Tuning a minibinder against a Coleophoma velvet domain protein

The starting design was a 64-residue minibinder that laid two helices across the strands of its target, a velvet domain-containing protein from Coleophoma. All structures and outcomes here came from a structure prediction model, and real binding may differ.

Target sequence: MLGLAVQPPVRARPGMALYPPPVATLSSNVDMFDELSRIWVVATLVQHNGDVVADRVTGSLSDSAHPMPRALSTHREQAYFCFPNLVIRCPGTYRLRITMMRMDNASHTASPVRVEEQVETVTITVADVECRQPKMTSAERSYLRALRSDGLNIPSPS

Starting binder: DEEEIAIFEYLAEVLIERLENGEFRSRETRRSFRRFLEALAEILRDRNPELSRRAREVLRRHPD

The binder's first helix covered a hydrophobic patch around target V42 and M101, while its second ran past target W40, M103 and P112. The connecting loop reached the target's polar D63 and H66. Each round made one substitution in the best design so far, called the reference.

Round 1 tried L11K in the first helix, where leucine rested on target V42 and M101. The variant underperformed in silico and was dropped. It could not be placed on the target with confidence, but burying a charge in a greasy patch was a likely cost.

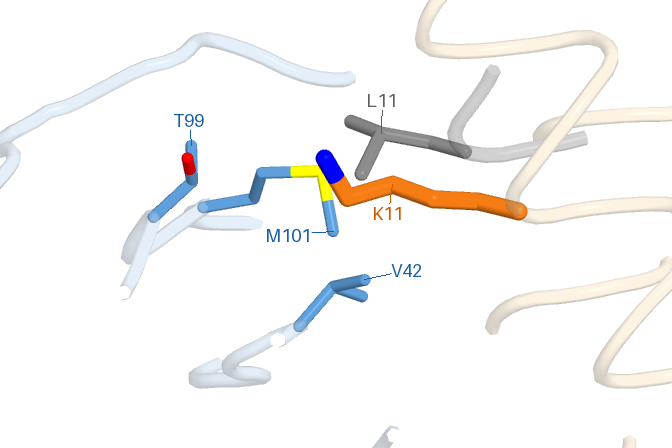
Binder L11K beside target V42, T99 and M101, with the old side chain in gray, the new one in orange and target residues in blue. Only one of the repeated predictions is pictured each time, with dashes for its possible hydrogen bonds; a bond that most other predictions lack is treated as absent in the text.

Round 2 made I43L in the second helix, where isoleucine lay against target P112 and V113. The prediction was about level, so isoleucine stayed. Leucine shifted to target S111 and P112, apparently an even trade along that loop.

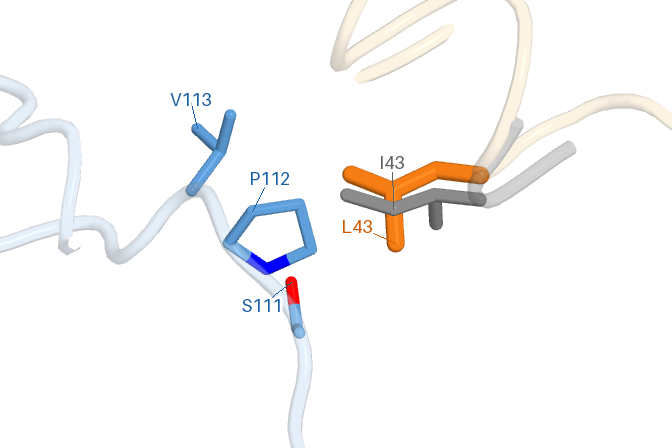
Binder I43L with target S111, P112 and V113.

In round 3, R25Q replaced a loop arginine that formed a salt bridge with target D63 and a hydrogen bond with target H66. Predicted binding hardly moved, and arginine remained. Glutamine only grazed target H66 and L152, suggesting that the salt bridge was dispensable in this design.

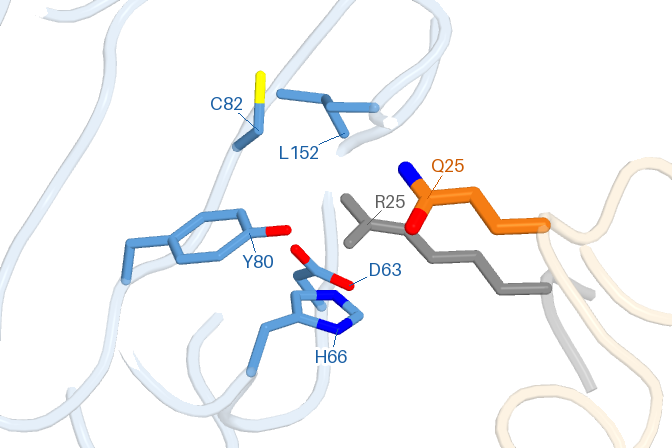
Binder R25Q with target D63, H66, Y80 and L152.

Round 4 tested I7A, shortening a first-helix residue that brushed target V115 and Q118. The predicted effect was neutral, and the reference stood. Alanine still skimmed target V115, so there was probably little packing to lose.

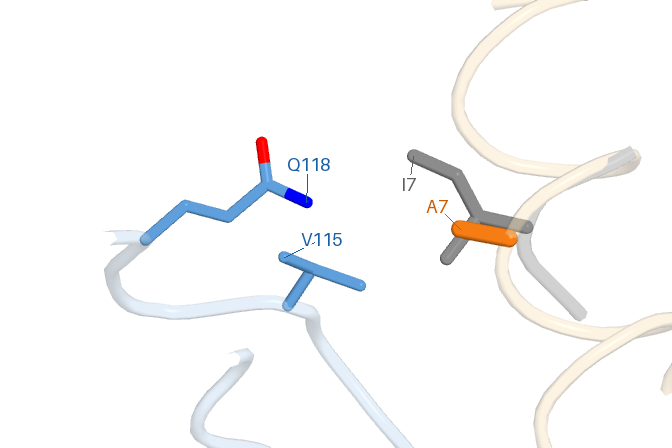
Binder I7A with target V115 and Q118.

Next door, round 5 tried F8L on a ring that leaned against target V113. The two designs roughly tied in silico, and phenylalanine stayed. Leucine made only glancing contact with target V115, which implied that the ring had been contributing little.

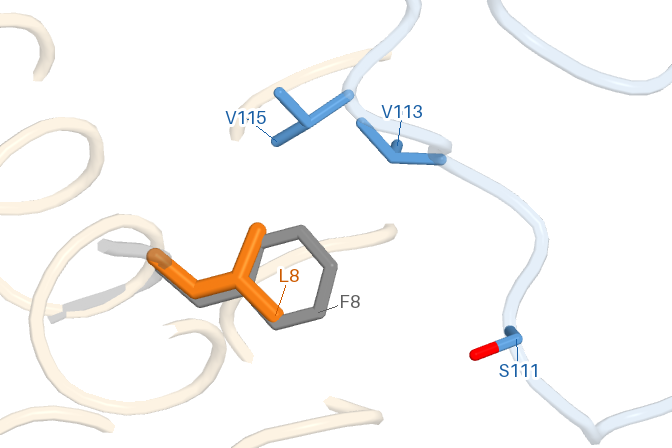
Binder F8L with target S111, V113 and V115.

Round 6 introduced L15F in the first helix, where leucine scarcely reached target S62. This was predicted to boost binding greatly, and the variant became the reference. Phenylalanine settled against target W40, V42 and M101, while binder R18 and F24 also gained contact with that tryptophan. The larger ring probably filled hydrophobic space that leucine had left open.

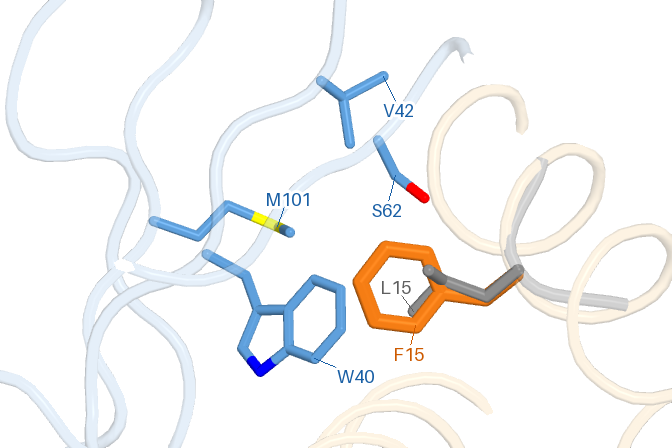
Binder L15F with target W40, V42, S62 and M101.

Round 7 made T29Q in the second helix, where threonine sat against target W40. The variant came out ahead in the prediction and was carried forward. Glutamine kept that contact and added hydrogen bonds to target D63 and S64, and binder R25 gained one to target Y80. The longer side chain seemed able to lie along the tryptophan while bringing its amide to polar partners.

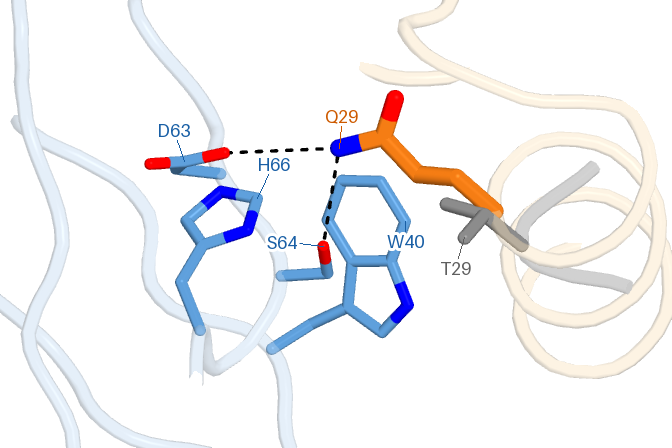
Binder T29Q with target W40, D63, S64 and H66.

One helical turn along, round 8 tested F33I, another position touching target W40. It outperformed the reference in silico and replaced it. Isoleucine touched the same tryptophan, while binder F15 gained contact with target S62 and a little packing was lost elsewhere. These contacts did not clearly explain the gain.

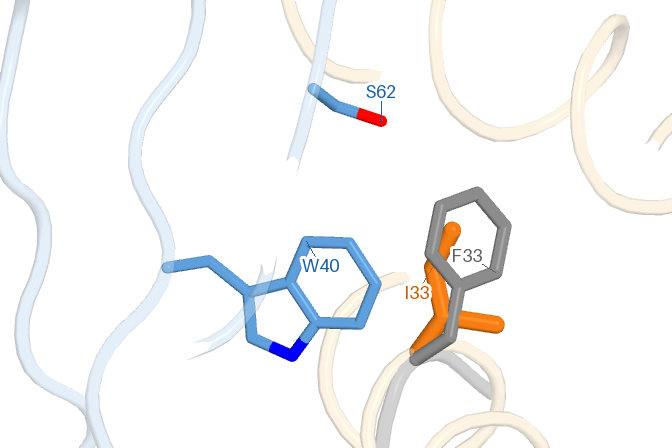
Binder F33I with target W40 and S62.

Round 9 returned to the binder leucine lying on target V42 and M101, this time with L11R. The predicted effect was strongly negative, and the substitution was discarded. As with lysine, no reliable bound arrangement emerged, consistent with a nonpolar site that tolerated positive charge poorly.

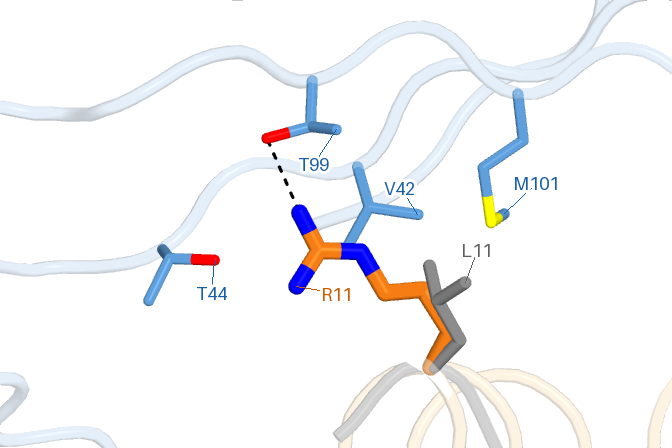
Binder L11R with target V42, T44, T99 and M101.

In round 10, Y10R replaced a first-helix tyrosine that covered target V42, A43, T44 and A54 and hydrogen-bonded to the backbone of A43. The variant fell far behind in the prediction and was set aside. Arginine merely brushed target V42, A54 and L61, and binder L11 and V14 lost packing too. A flexible, charged chain apparently could not stand in for a flat ring with a well-placed hydroxyl.

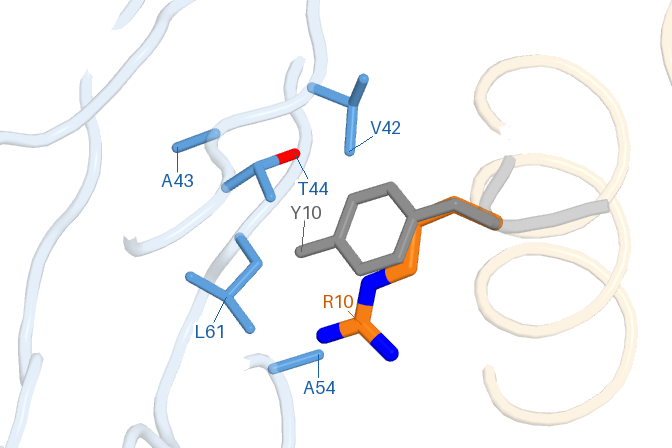
Binder Y10R with target V42, A43, T44, A54 and L61.

Round 11 tried R25A on the loop arginine, which by then lay against target H66 and Y80 and hydrogen-bonded to both. The substitution was expected to reduce affinity and was not kept. Alanine had no lasting contact with the target, and binder Y10 and V14 lost some packing. Since glutamine had been tolerated, a long polar side chain may have mattered more than charge, although that test used an earlier reference.

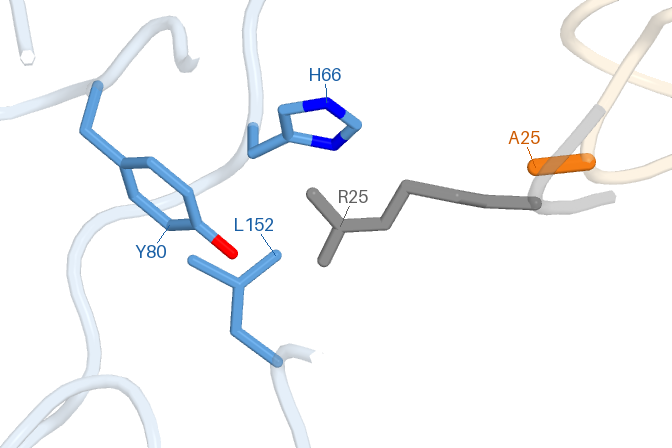
Binder R25A with target H66, Y80 and L152.

Round 12 made A39Y in the second helix, where alanine lightly touched target M103, P112 and V113. This was predicted to diminish binding sharply, so alanine stayed. Tyrosine pressed against target M103 and P112, but binder Y10, V14 and F15 all lost contacts. The added bulk may have propped one helix up and loosened the other.

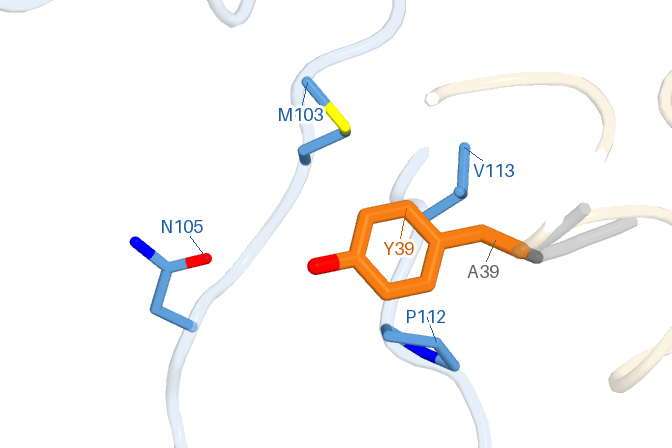
Binder A39Y with target M103, N105, P112 and V113.

Round 13 tested L11F, again replacing the leucine over target V42 and M101. The predicted effect was positive, making this the new reference. Phenylalanine held both contacts and extended to target V41 and T99, while binder F8 picked up target M101. Together with the lysine and arginine results, this suggested a site with room to spare for a side chain that stayed hydrophobic.

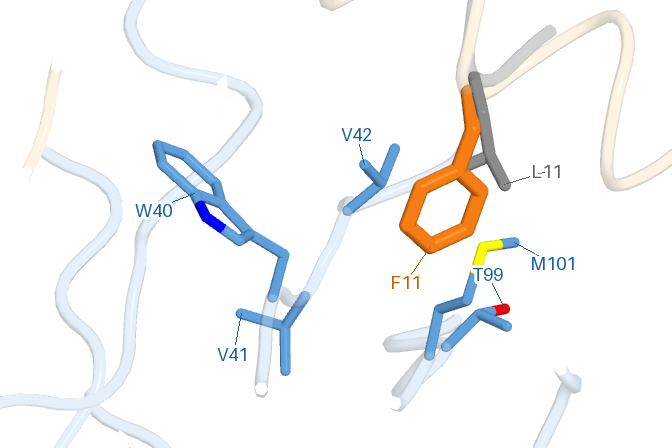
Binder L11F with target V41, V42, T99 and M101.

In round 14, R18H changed a first-helix arginine that hydrogen-bonded to both the backbone and side chain of target S62. Expected affinity was essentially unchanged, and arginine was retained. Histidine kept the side-chain bond and rested on target W40, perhaps making up for the lost backbone bond.

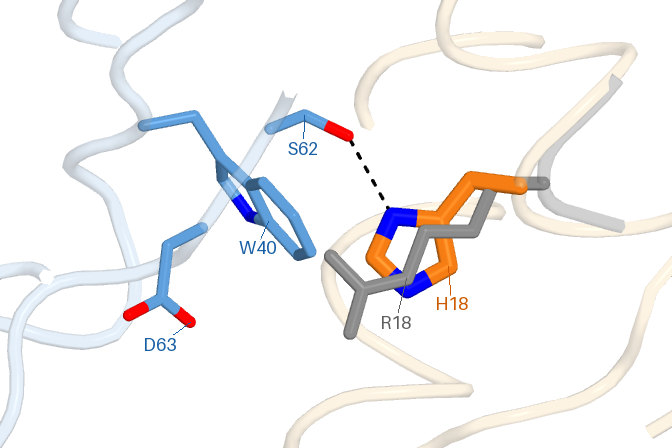
Binder R18H with target W40, S62 and D63.

Round 15 introduced F36D in the second helix, where the ring nestled among target R38, I39, W40, M101, R102, M103 and V113. The variant underperformed by a wide margin in silico and was rejected. Aspartate retained only target M103, and several first-helix contacts slipped. A short, charged group probably left a gap and was costly to strip of water.

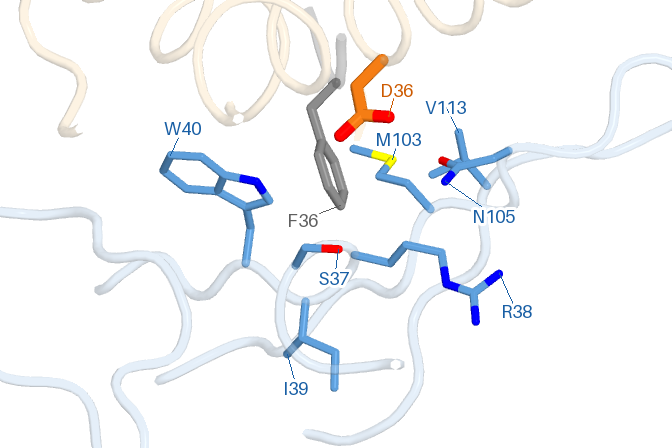
Binder F36D with target R38, I39, W40, M103 and V113.

Round 16 made E4Q near the start of the first helix, where glutamate just reached target V115. The prediction showed no real change, and the reference held. Glutamine made the same faint contact, so charge seemed unimportant at this edge.

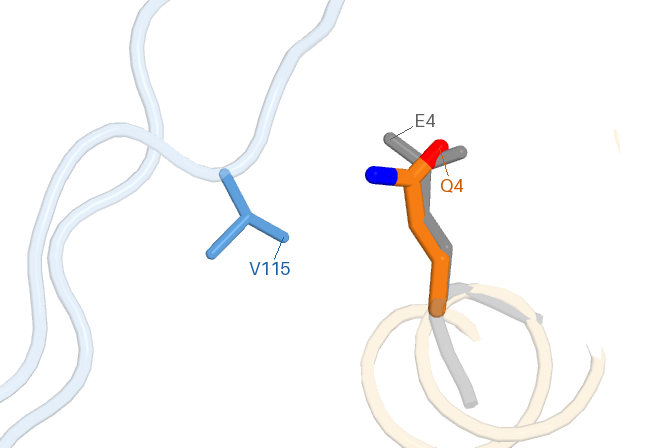
Binder E4Q with target V115.

Round 17 tried R35I in the second helix, where arginine grazed target M103. It performed on a par with the reference in silico and was not adopted. Isoleucine sat more closely against that methionine, but binder F15 lost contact with target V42, and the two changes may have cancelled out.

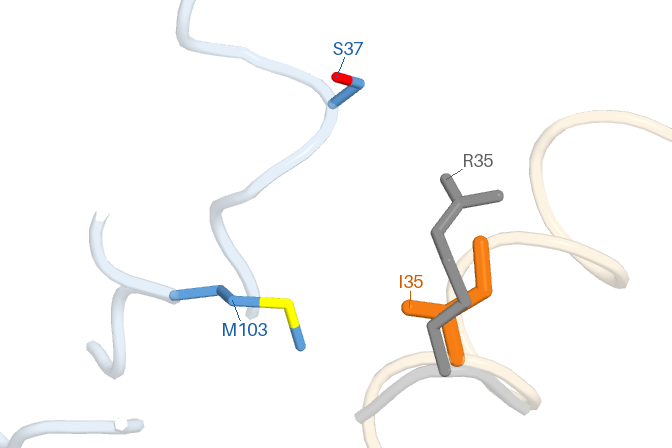
Binder R35I with target S37 and M103.

The best design overall was the reference from round 13, carrying L11F, L15F, T29Q and F33I. It came out far ahead of the starting design in the prediction, with a confidently modelled interface.

Final binder: DEEEIAIFEYFAEVFIERLENGEFRSREQRRSIRRFLEALAEILRDRNPELSRRAREVLRRHPD

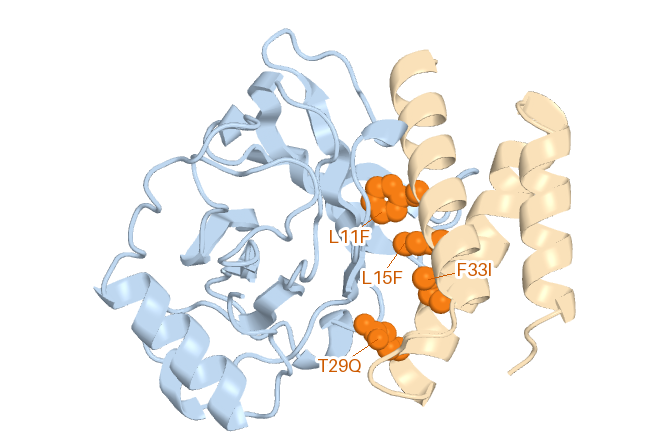
The whole final complex, with the target in pale blue, the binder in pale orange and the side chains that differ from the start as orange spheres.

For this target, the predictions favored aromatic coverage of the surface around its W40, V42 and M101. Binder F11, F15 and F36 supplied that coverage, and binder Y10 added a ring with a hydrogen bond to the target backbone. Bigger was not always preferred: isoleucine beat phenylalanine at binder position 33, and alanine did far better than tyrosine at 39.

Beside that core, the predictions favored polar side chains long enough to form hydrogen bonds: glutamine at binder position 29 for target D63 and S64, arginine at binder 25 for target H66 and Y80, and arginine or histidine at binder 18 for target S62. Binder positions 4, 7, 8, 35 and 43 tolerated the one substitution tried at each. The binder changes to avoid, by these predictions, were charged residues at 10, 11 or 36, a bulky ring at 39, and trimming 25 to alanine.